The target is a DUF6686 family protein from Echinicola.

Target sequence: MSQCKPEIILQKDDFVLTRCTECQRVGMMFGQCMVSFEQKDFNGFCRYLEELEFEEDHKPFYDGIDPIIVETFHTNIQLTLKEEEFYQLKGLLIEAHLQLQVQELFKNH

Starting binder: DEAAVLRFFNKNPKRRKVFELFIKQAKKKGISPDDTAFIAKRMAKYGKFLAKKLGLSSDEVADRLQRLVEKN

Backbone model:
Amino acid sequence: MSQCKPEIILQKDDFVLTRCTECQRVGMMFGQCMVSFEQKDFNGFCRYLEELEFEEDHKPFYDGIDPIIVETFHTNIQLTLKEEEFYQLKGLLIEAHLQLQVQELFKNH
Amino acid sequence: DEAAVLRFFNKNPKRRKVFELFIKQAKKKGISPDDTAFIAKRMAKYGKFLAKKLGLSSDEVADRLQRLVEKN
Repeated sequence: MSQCKPEIILQKDDFVLTRCTECQRVGMMFGQCMVSFEQKDFNGFCRYLEELEFEEDHKPFYDGIDPIIVETFHTNIQLTLKEEEFYQLKGLLIEAHLQLQVQELFKNH
Repeated sequence: DEAAVLRFFNKNPKRRKVFELFIKQAKKKGISPDDTAFIAKRMAKYGKFLAKKLGLSSDEVADRLQRLVEKN
């Protein structure tokens, strides 16, 4: 039986991103969340996140922080992130996605 | 656009060295110029993000990008 063994792509504080070398599934853990993606869905999530800007996309909220609401692949579940949380997550995901793109280029050559 | 990418990497000597290292590695591996340019554009966009949204200095940005290139 082929065991899917995730390889750590990026780990910082309580954020961990992994990719299984066998099935290409991407695992993302941050805080109390664990999200699993097919590779193409992870790529789409990263592109979606890259187009969001806190200044443009945050929502009015009762506490004056006005978080950004980030969609997930589960339509009934969204992430509500403060500005600092959003840019930290965005930066980690951009870096992780870029790592995977570089690995894919050098792997094929 | 390619001119903007070059302006980003030429802004200080450390960034330029990172770019030159990436180009050299990509060429050594036989990676196409189009694929190399695509990733360089992504690196520049990420570097601008680090400076503008996370407040990293020019040298800190270069160090982050250097680790990305040297990891592969």

Every structure and binding outcome here comes from prediction, and none from measurement.

Round 1. In the parent sequence, meaning the best binder so far, Arg7 has no steady contact, while Lys71 touches target Gln99 and hydrogen-bonds to the target's Ile9 backbone. True or false: with R7A and K71R, predicted binding falls.

Result: False; it stays about level, and neither mutation is kept. Binder Arg71 retains the Gln99 contact without the hydrogen bond, and Ala7 remains unengaged.

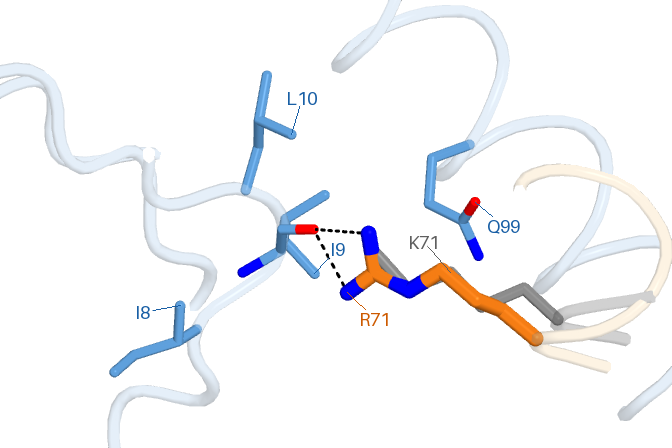
K71R, old side chain gray and new orange, with target Ile8, Ile9 and Gln99 in blue. These views use one predicted model apiece and draw its polar contacts as dashes; the text follows the consensus of the predictions, so the two can differ.

Round 2. Binder Asp35 rests against target Leu105, and binder Leu54 against target Tyr87. Which binds more strongly, the D35L, L54V variant or the parent sequence?

Result: The parent sequence, by a wide predicted margin. Leu35 still meets Leu105, but the shorter Val54 loses Tyr87, a plausible cause of the drop.

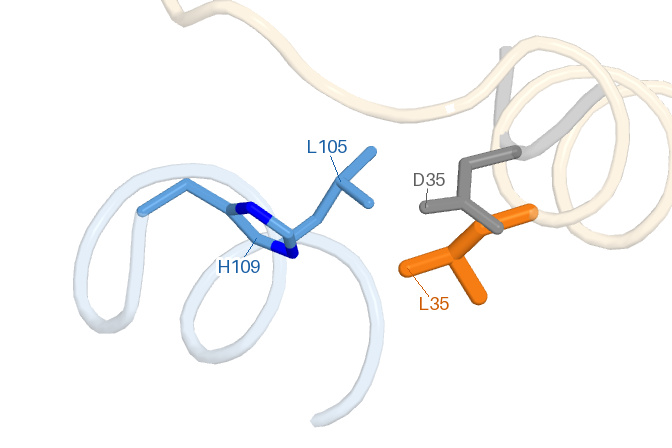
D35L beside target Leu105 and His109.

Round 3. Binder Gln25 touches target Phe106. Binder Tyr46 lies against target Ile94, Glu95 and Leu98, hydrogen-bonding to the glutamate. Are Q25K and Y46M together positive, negative or null for affinity?

Result: Positive, the prediction says, and both join the parent sequence. Each new residue keeps its predecessor's packing, though the hydrogen bond goes. Binder Lys29 gains target Phe106 and His109, and binder Ile39 gains Leu98. Flexible methionine may let the helices settle together, but Lys25 could also contribute.

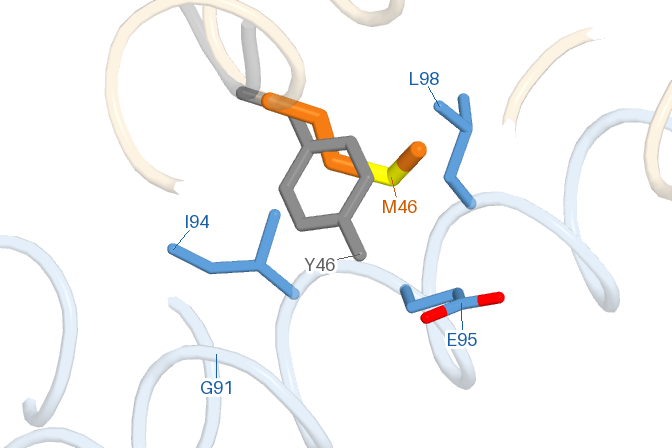
Y46M beside target Ile94, Glu95 and Leu98.

Round 4. Binder Phe22 touches target Phe106, and binder Phe49 covers target Tyr87, Lys90, Gly91 and Ile94. What do F22E and F49R do to the strength of the complex?

Result: They weaken it greatly in the model, leaving no reliable placement for the binder. Charged side chains probably suit these largely nonpolar contacts poorly.

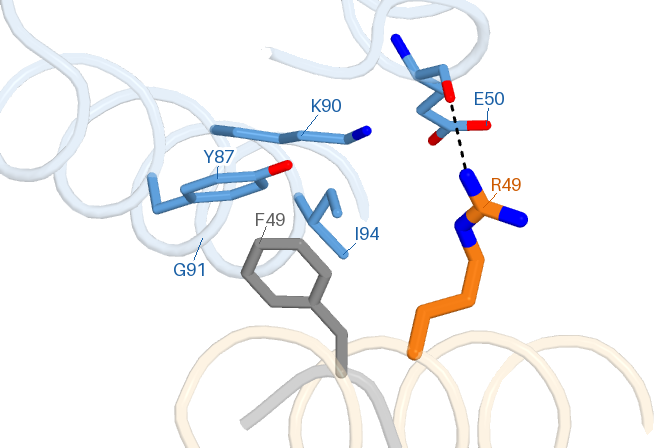
F49R with target Tyr87, Lys90, Gly91 and Ile94.

Round 5. Binder Ile31, in a loop, contacts target Leu105, Phe106 and His109, while binder Leu68 meets target Leu98 and Val102. Do I31G and L68E impair binding?

Result: Yes, predicted binding is impaired. Gly31 only grazes the target, and Glu68 shifts to target Gln99, near the negative Glu95. Lost hydrophobic packing and charge repulsion may both matter.

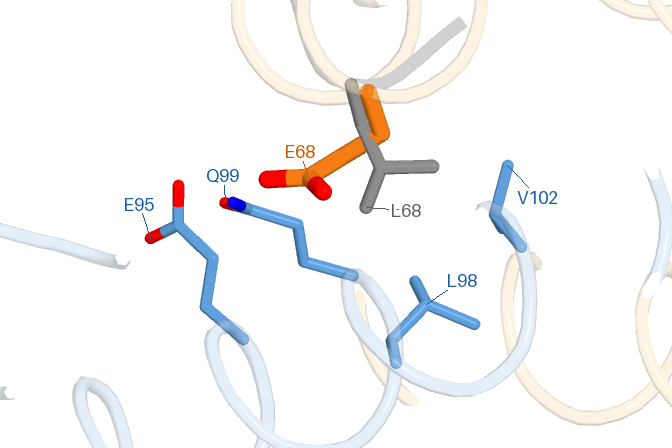
L68E among target Glu95, Leu98, Gln99 and Val102.

Round 6. Binder Phe38 brushes target Gln101, while binder Arg42 forms a salt bridge with target Glu50 and touches Leu98. True or false: with F38M and R42F, the binder holds less well.

Result: True; predicted binding is far weaker, and its geometry uncertain. Phenylalanine cannot replace the salt bridge, a likely cost, although F38M may share the blame.

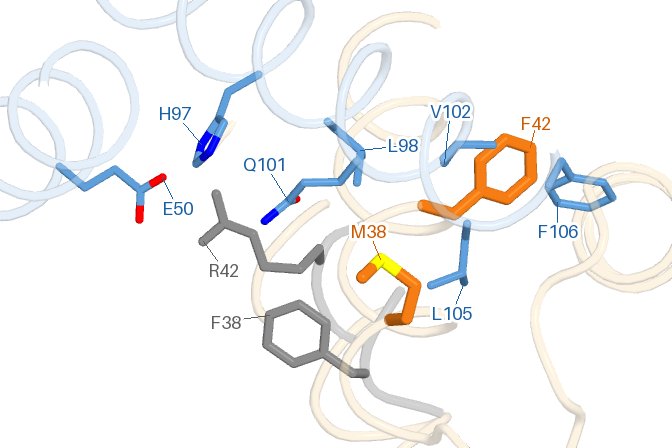
R42F and F38M, overlaid on the earlier pose, with target Glu50, Leu98 and Gln101.

Round 7. Binder Phe22 meets target Phe106, and binder Met46 lies on target Ile94, Glu95 and Leu98. How does the F22W, M46F variant rank against the parent sequence?

Result: They look equivalent in the prediction, so the parent sequence stays. Trp22 adds target Val102 and Phe46 adds target Gly91, but binder Lys29 and Leu68 lose some packing, perhaps cancelling the gain.

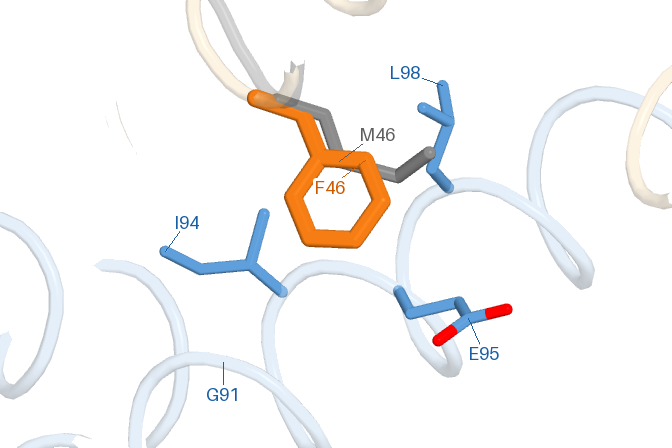
M46F beside target Gly91, Ile94, Glu95 and Leu98.

Round 8. Binder Leu21 has no lasting contact, while Lys71 engages target Gln99 and the Ile9 backbone. Are L21S and K71R positive, negative or null for predicted affinity?

Result: Null, most likely, and neither is kept. Ser21 stays unengaged. Arg71 hydrogen-bonds to the target backbone at Ile8 and Ile9 but leaves Gln99, possibly an even trade.

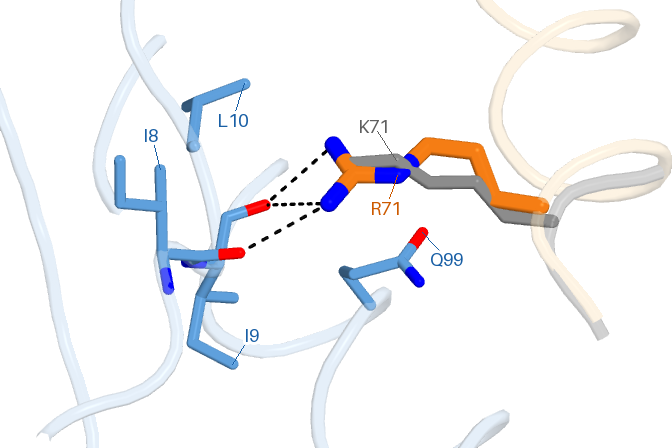
K71R near target Ile8, Ile9 and Gln99.

Round 9. Binder Phe22 and Lys25 both touch target Phe106, while binder Met46 and Phe49 cover the target helix from Tyr87 to Leu98. What do F22L, K25E, M46L and F49E do to the complex?

Result: They sharply weaken predicted binding, and no dependable arrangement emerges. A charge replacing Phe49 is again suspect, but four simultaneous mutations obscure the cause.

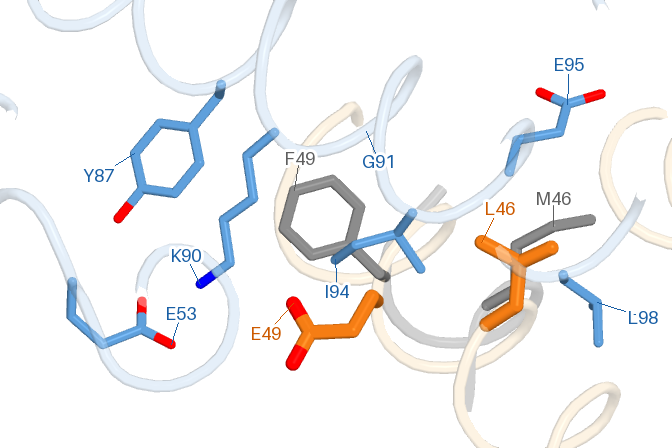
M46L and F49E with target Tyr87, Lys90, Ile94 and Leu98.

Round 10. Binder Leu68 contacts target Leu98 and Val102, and the binder's terminal Asn72 contacts target Val102, Gln103 and Phe106. Do L68I and N72L impair binding?

Result: No; predicted binding is about unchanged, and the parent sequence stands. Ile68 adds target Gln99 while Leu72 gives up Gln103. The hydrophobic contacts survive, which may explain the tolerance.

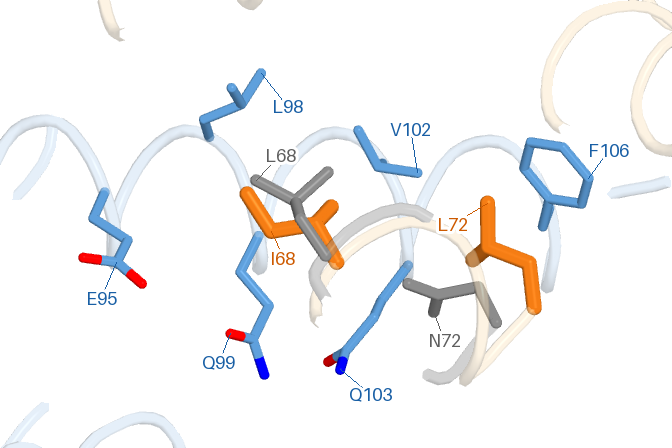
L68I and N72L beside target Leu98, Gln99, Val102 and Phe106.

Round 11. Binder Leu68 still sits on target Leu98 and Val102, and binder Lys71 on target Gln99 and the Ile9 backbone. True or false: pairing L68I with K71R weakens binding.

Result: False; predicted binding improves, and both are carried forward. Ile68 keeps the packing. Arg71 forms a salt bridge with target Glu7, bonds to the Ile8 and Ile9 backbone and leans on Ile9, while binder Arg67 pairs with target Glu95. The new salt bridges may explain the gain, though neither mutation helped alongside its earlier partners.

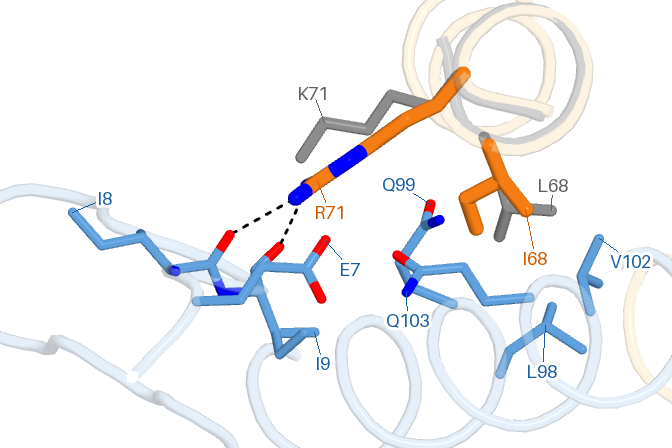
K71R and L68I with target Glu7, Ile8, Ile9, Leu98 and Val102.

Round 12. Binder Phe22 and Lys25, on helix 2, share target Phe106. Which binds more strongly, the F22V, K25F variant or the parent sequence?

Result: The parent sequence is predicted to be stronger. Phe25 touches Phe106, but Val22 loses contact, suggesting that a ring at position 25 cannot substitute for one at 22.

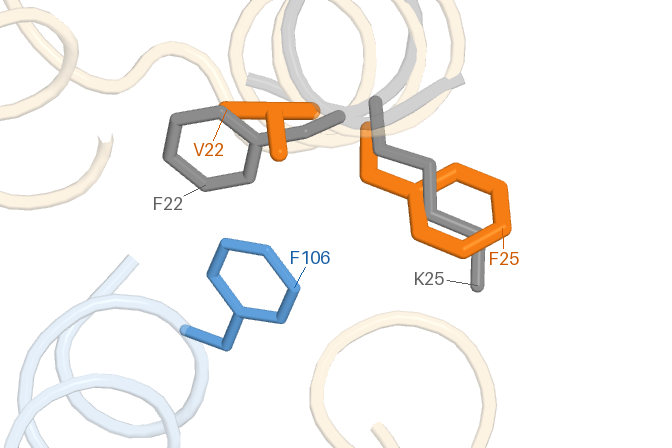
K25F and F22V beside target Phe106.

Round 13. Binder Ile31 touches target Leu105, Phe106 and His109, and binder Arg64 forms a salt bridge with target Glu95. Are I31V and R64M positive, negative or null for predicted affinity?

Result: Negative, most likely. The smaller Val31 loses Phe106, and neutral Met64 touches Glu95 without pairing with its charge. Either loss could be responsible.

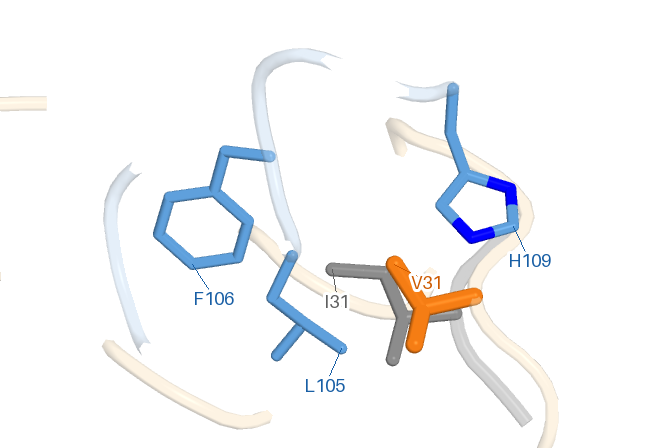
I31V beside target Leu105, Phe106 and His109.

Round 14. Along binder helix 3, Asp35 touches target Leu105, Ile39 meets target Leu98 and Val102, Phe49 covers the target's Gly91 patch, and Lys53 engages target Glu53 and Tyr87. What do D35L, I39Q, F49S and K53T do to the complex?

Result: They weaken it, as modelled. Leu35 scarcely reaches Leu105, and Gln39 trades Leu98 for Leu105. Ser49 hydrogen-bonds to target Glu50, and Thr53 covers part of Phe49's former patch. This probably fails to repay the loss of the ring and of the salt bridges from binder Arg42 and Lys53.

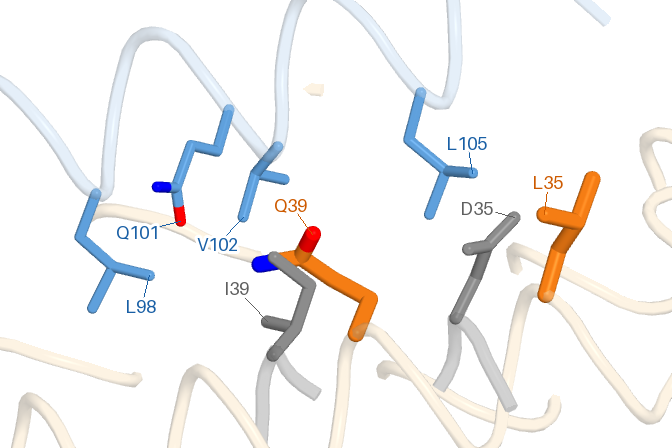
I39Q and D35L with target Leu98, Gln101, Val102 and Leu105.

Round 15. Binder Gly30 skims target His109, binder Arg64 and Arg71 pair with target Glu95 and Glu7 respectively, and binder Asn72 touches target Val102, Gln103 and Phe106. Do G30L, R64H, R71D and N72H impair binding?

Result: Yes, computed binding weakens. The binder sits differently, with none of the four new residues in steady contact. Removing two arginines that face acidic partners may drive the shift.

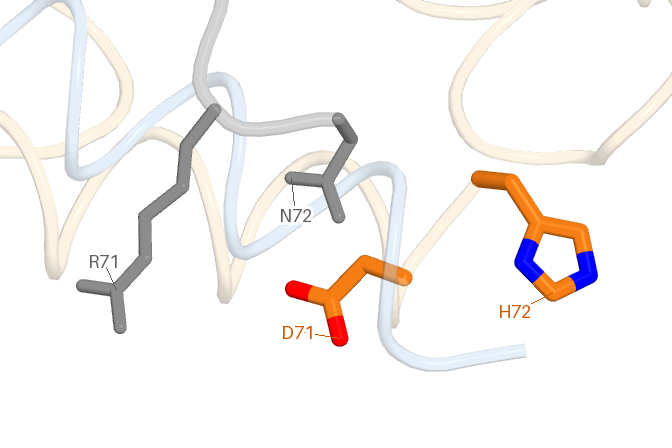
R71D and N72H, with the old binder overlaid on the new pose and no target residue near enough to draw.

Round 16. Binder Ile31 and Asn72 gather around target Phe106, binder Phe49 covers the target's Gly91 patch, and binder Ile68 meets target Leu98 and Val102. True or false: with I31Y, F49I, I68Y and N72T, binding declines.

Result: True; the predicted loss is large, and the binder cannot be placed with confidence. The tyrosines may crowd sites suited to isoleucine, while Ile49 lacks a broad aromatic face.

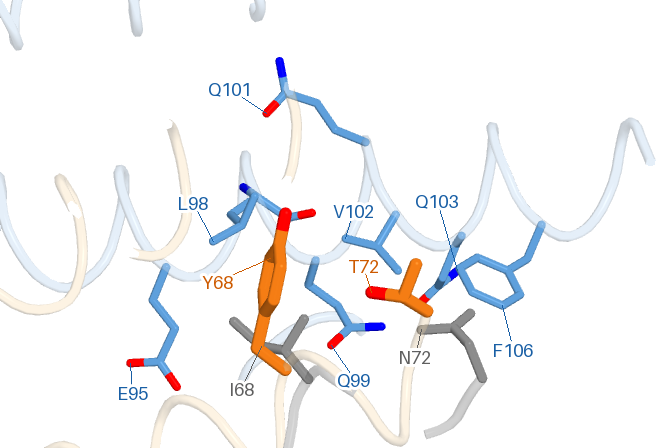
N72T and I68Y, overlaid on the earlier pose, with target Leu98, Val102, Gln103 and Phe106.

Round 17. Binder Lys45 lightly touches target Glu50, while binder Phe9, Leu50 and Ser58 have no steady target contact. Which binds more strongly, the F9L, K45V, L50Q, S58E variant or the parent sequence?

Result: The variant appears stronger in the prediction, and all four mutations are kept. Binder Gln50 hydrogen-bonds to target Glu95, Val45 grazes the target, and Leu9 and Glu58 remain unengaged. Binder Phe38 and Ile39 gain packing around target Gln101, although binder Arg67 loses its salt bridge. The new bond and packing may help, but no single mutation can be credited.

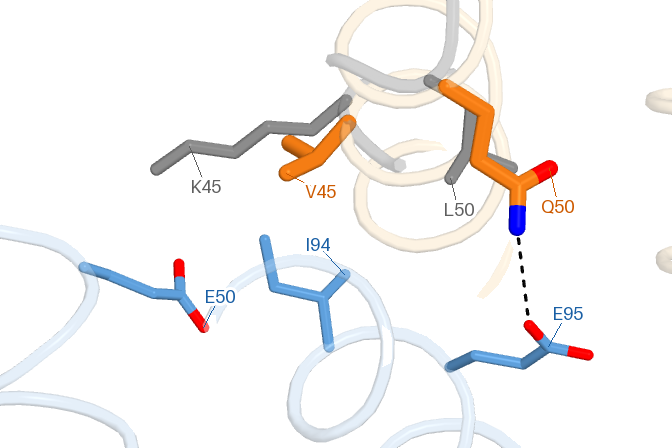
K45V and L50Q near target Glu50, Ile94 and Glu95.

That variant is the best overall, predicted to bind far better than the starting binder. It carries F9L, Q25K, K45V, Y46M, L50Q, S58E, L68I and K71R.

Final binder: DEAAVLRFLNKNPKRRKVFELFIKKAKKKGISPDDTAFIAKRMAVMGKFQAKKLGLSEDEVADRLQRIVERN

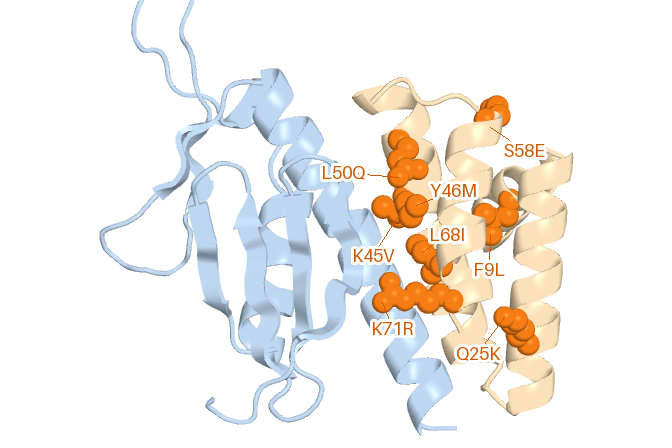
The final complex, target pale blue and binder pale orange, with side chains changed from the start as orange spheres.

What does this target want from a binder? The predictions favor hydrophobic cover along its helix from Tyr87 to Phe106. On the binder, that means aromatic rings at 22 and 49, leucine at 54, isoleucine at 31 and 39, methionine or phenylalanine at 46, and isoleucine or leucine at 68. They also favor partners for the target's acidic residues: binder Arg42 for target Glu50, binder Arg64 and Gln50 for target Glu95, and binder Arg71 for target Glu7 and the neighboring backbone.

The predictions disfavor shrinking or charging the hydrophobic anchors, placing tyrosines at 31 and 68, and removing those arginines. Because the mutations come in groups, each preference remains an inference.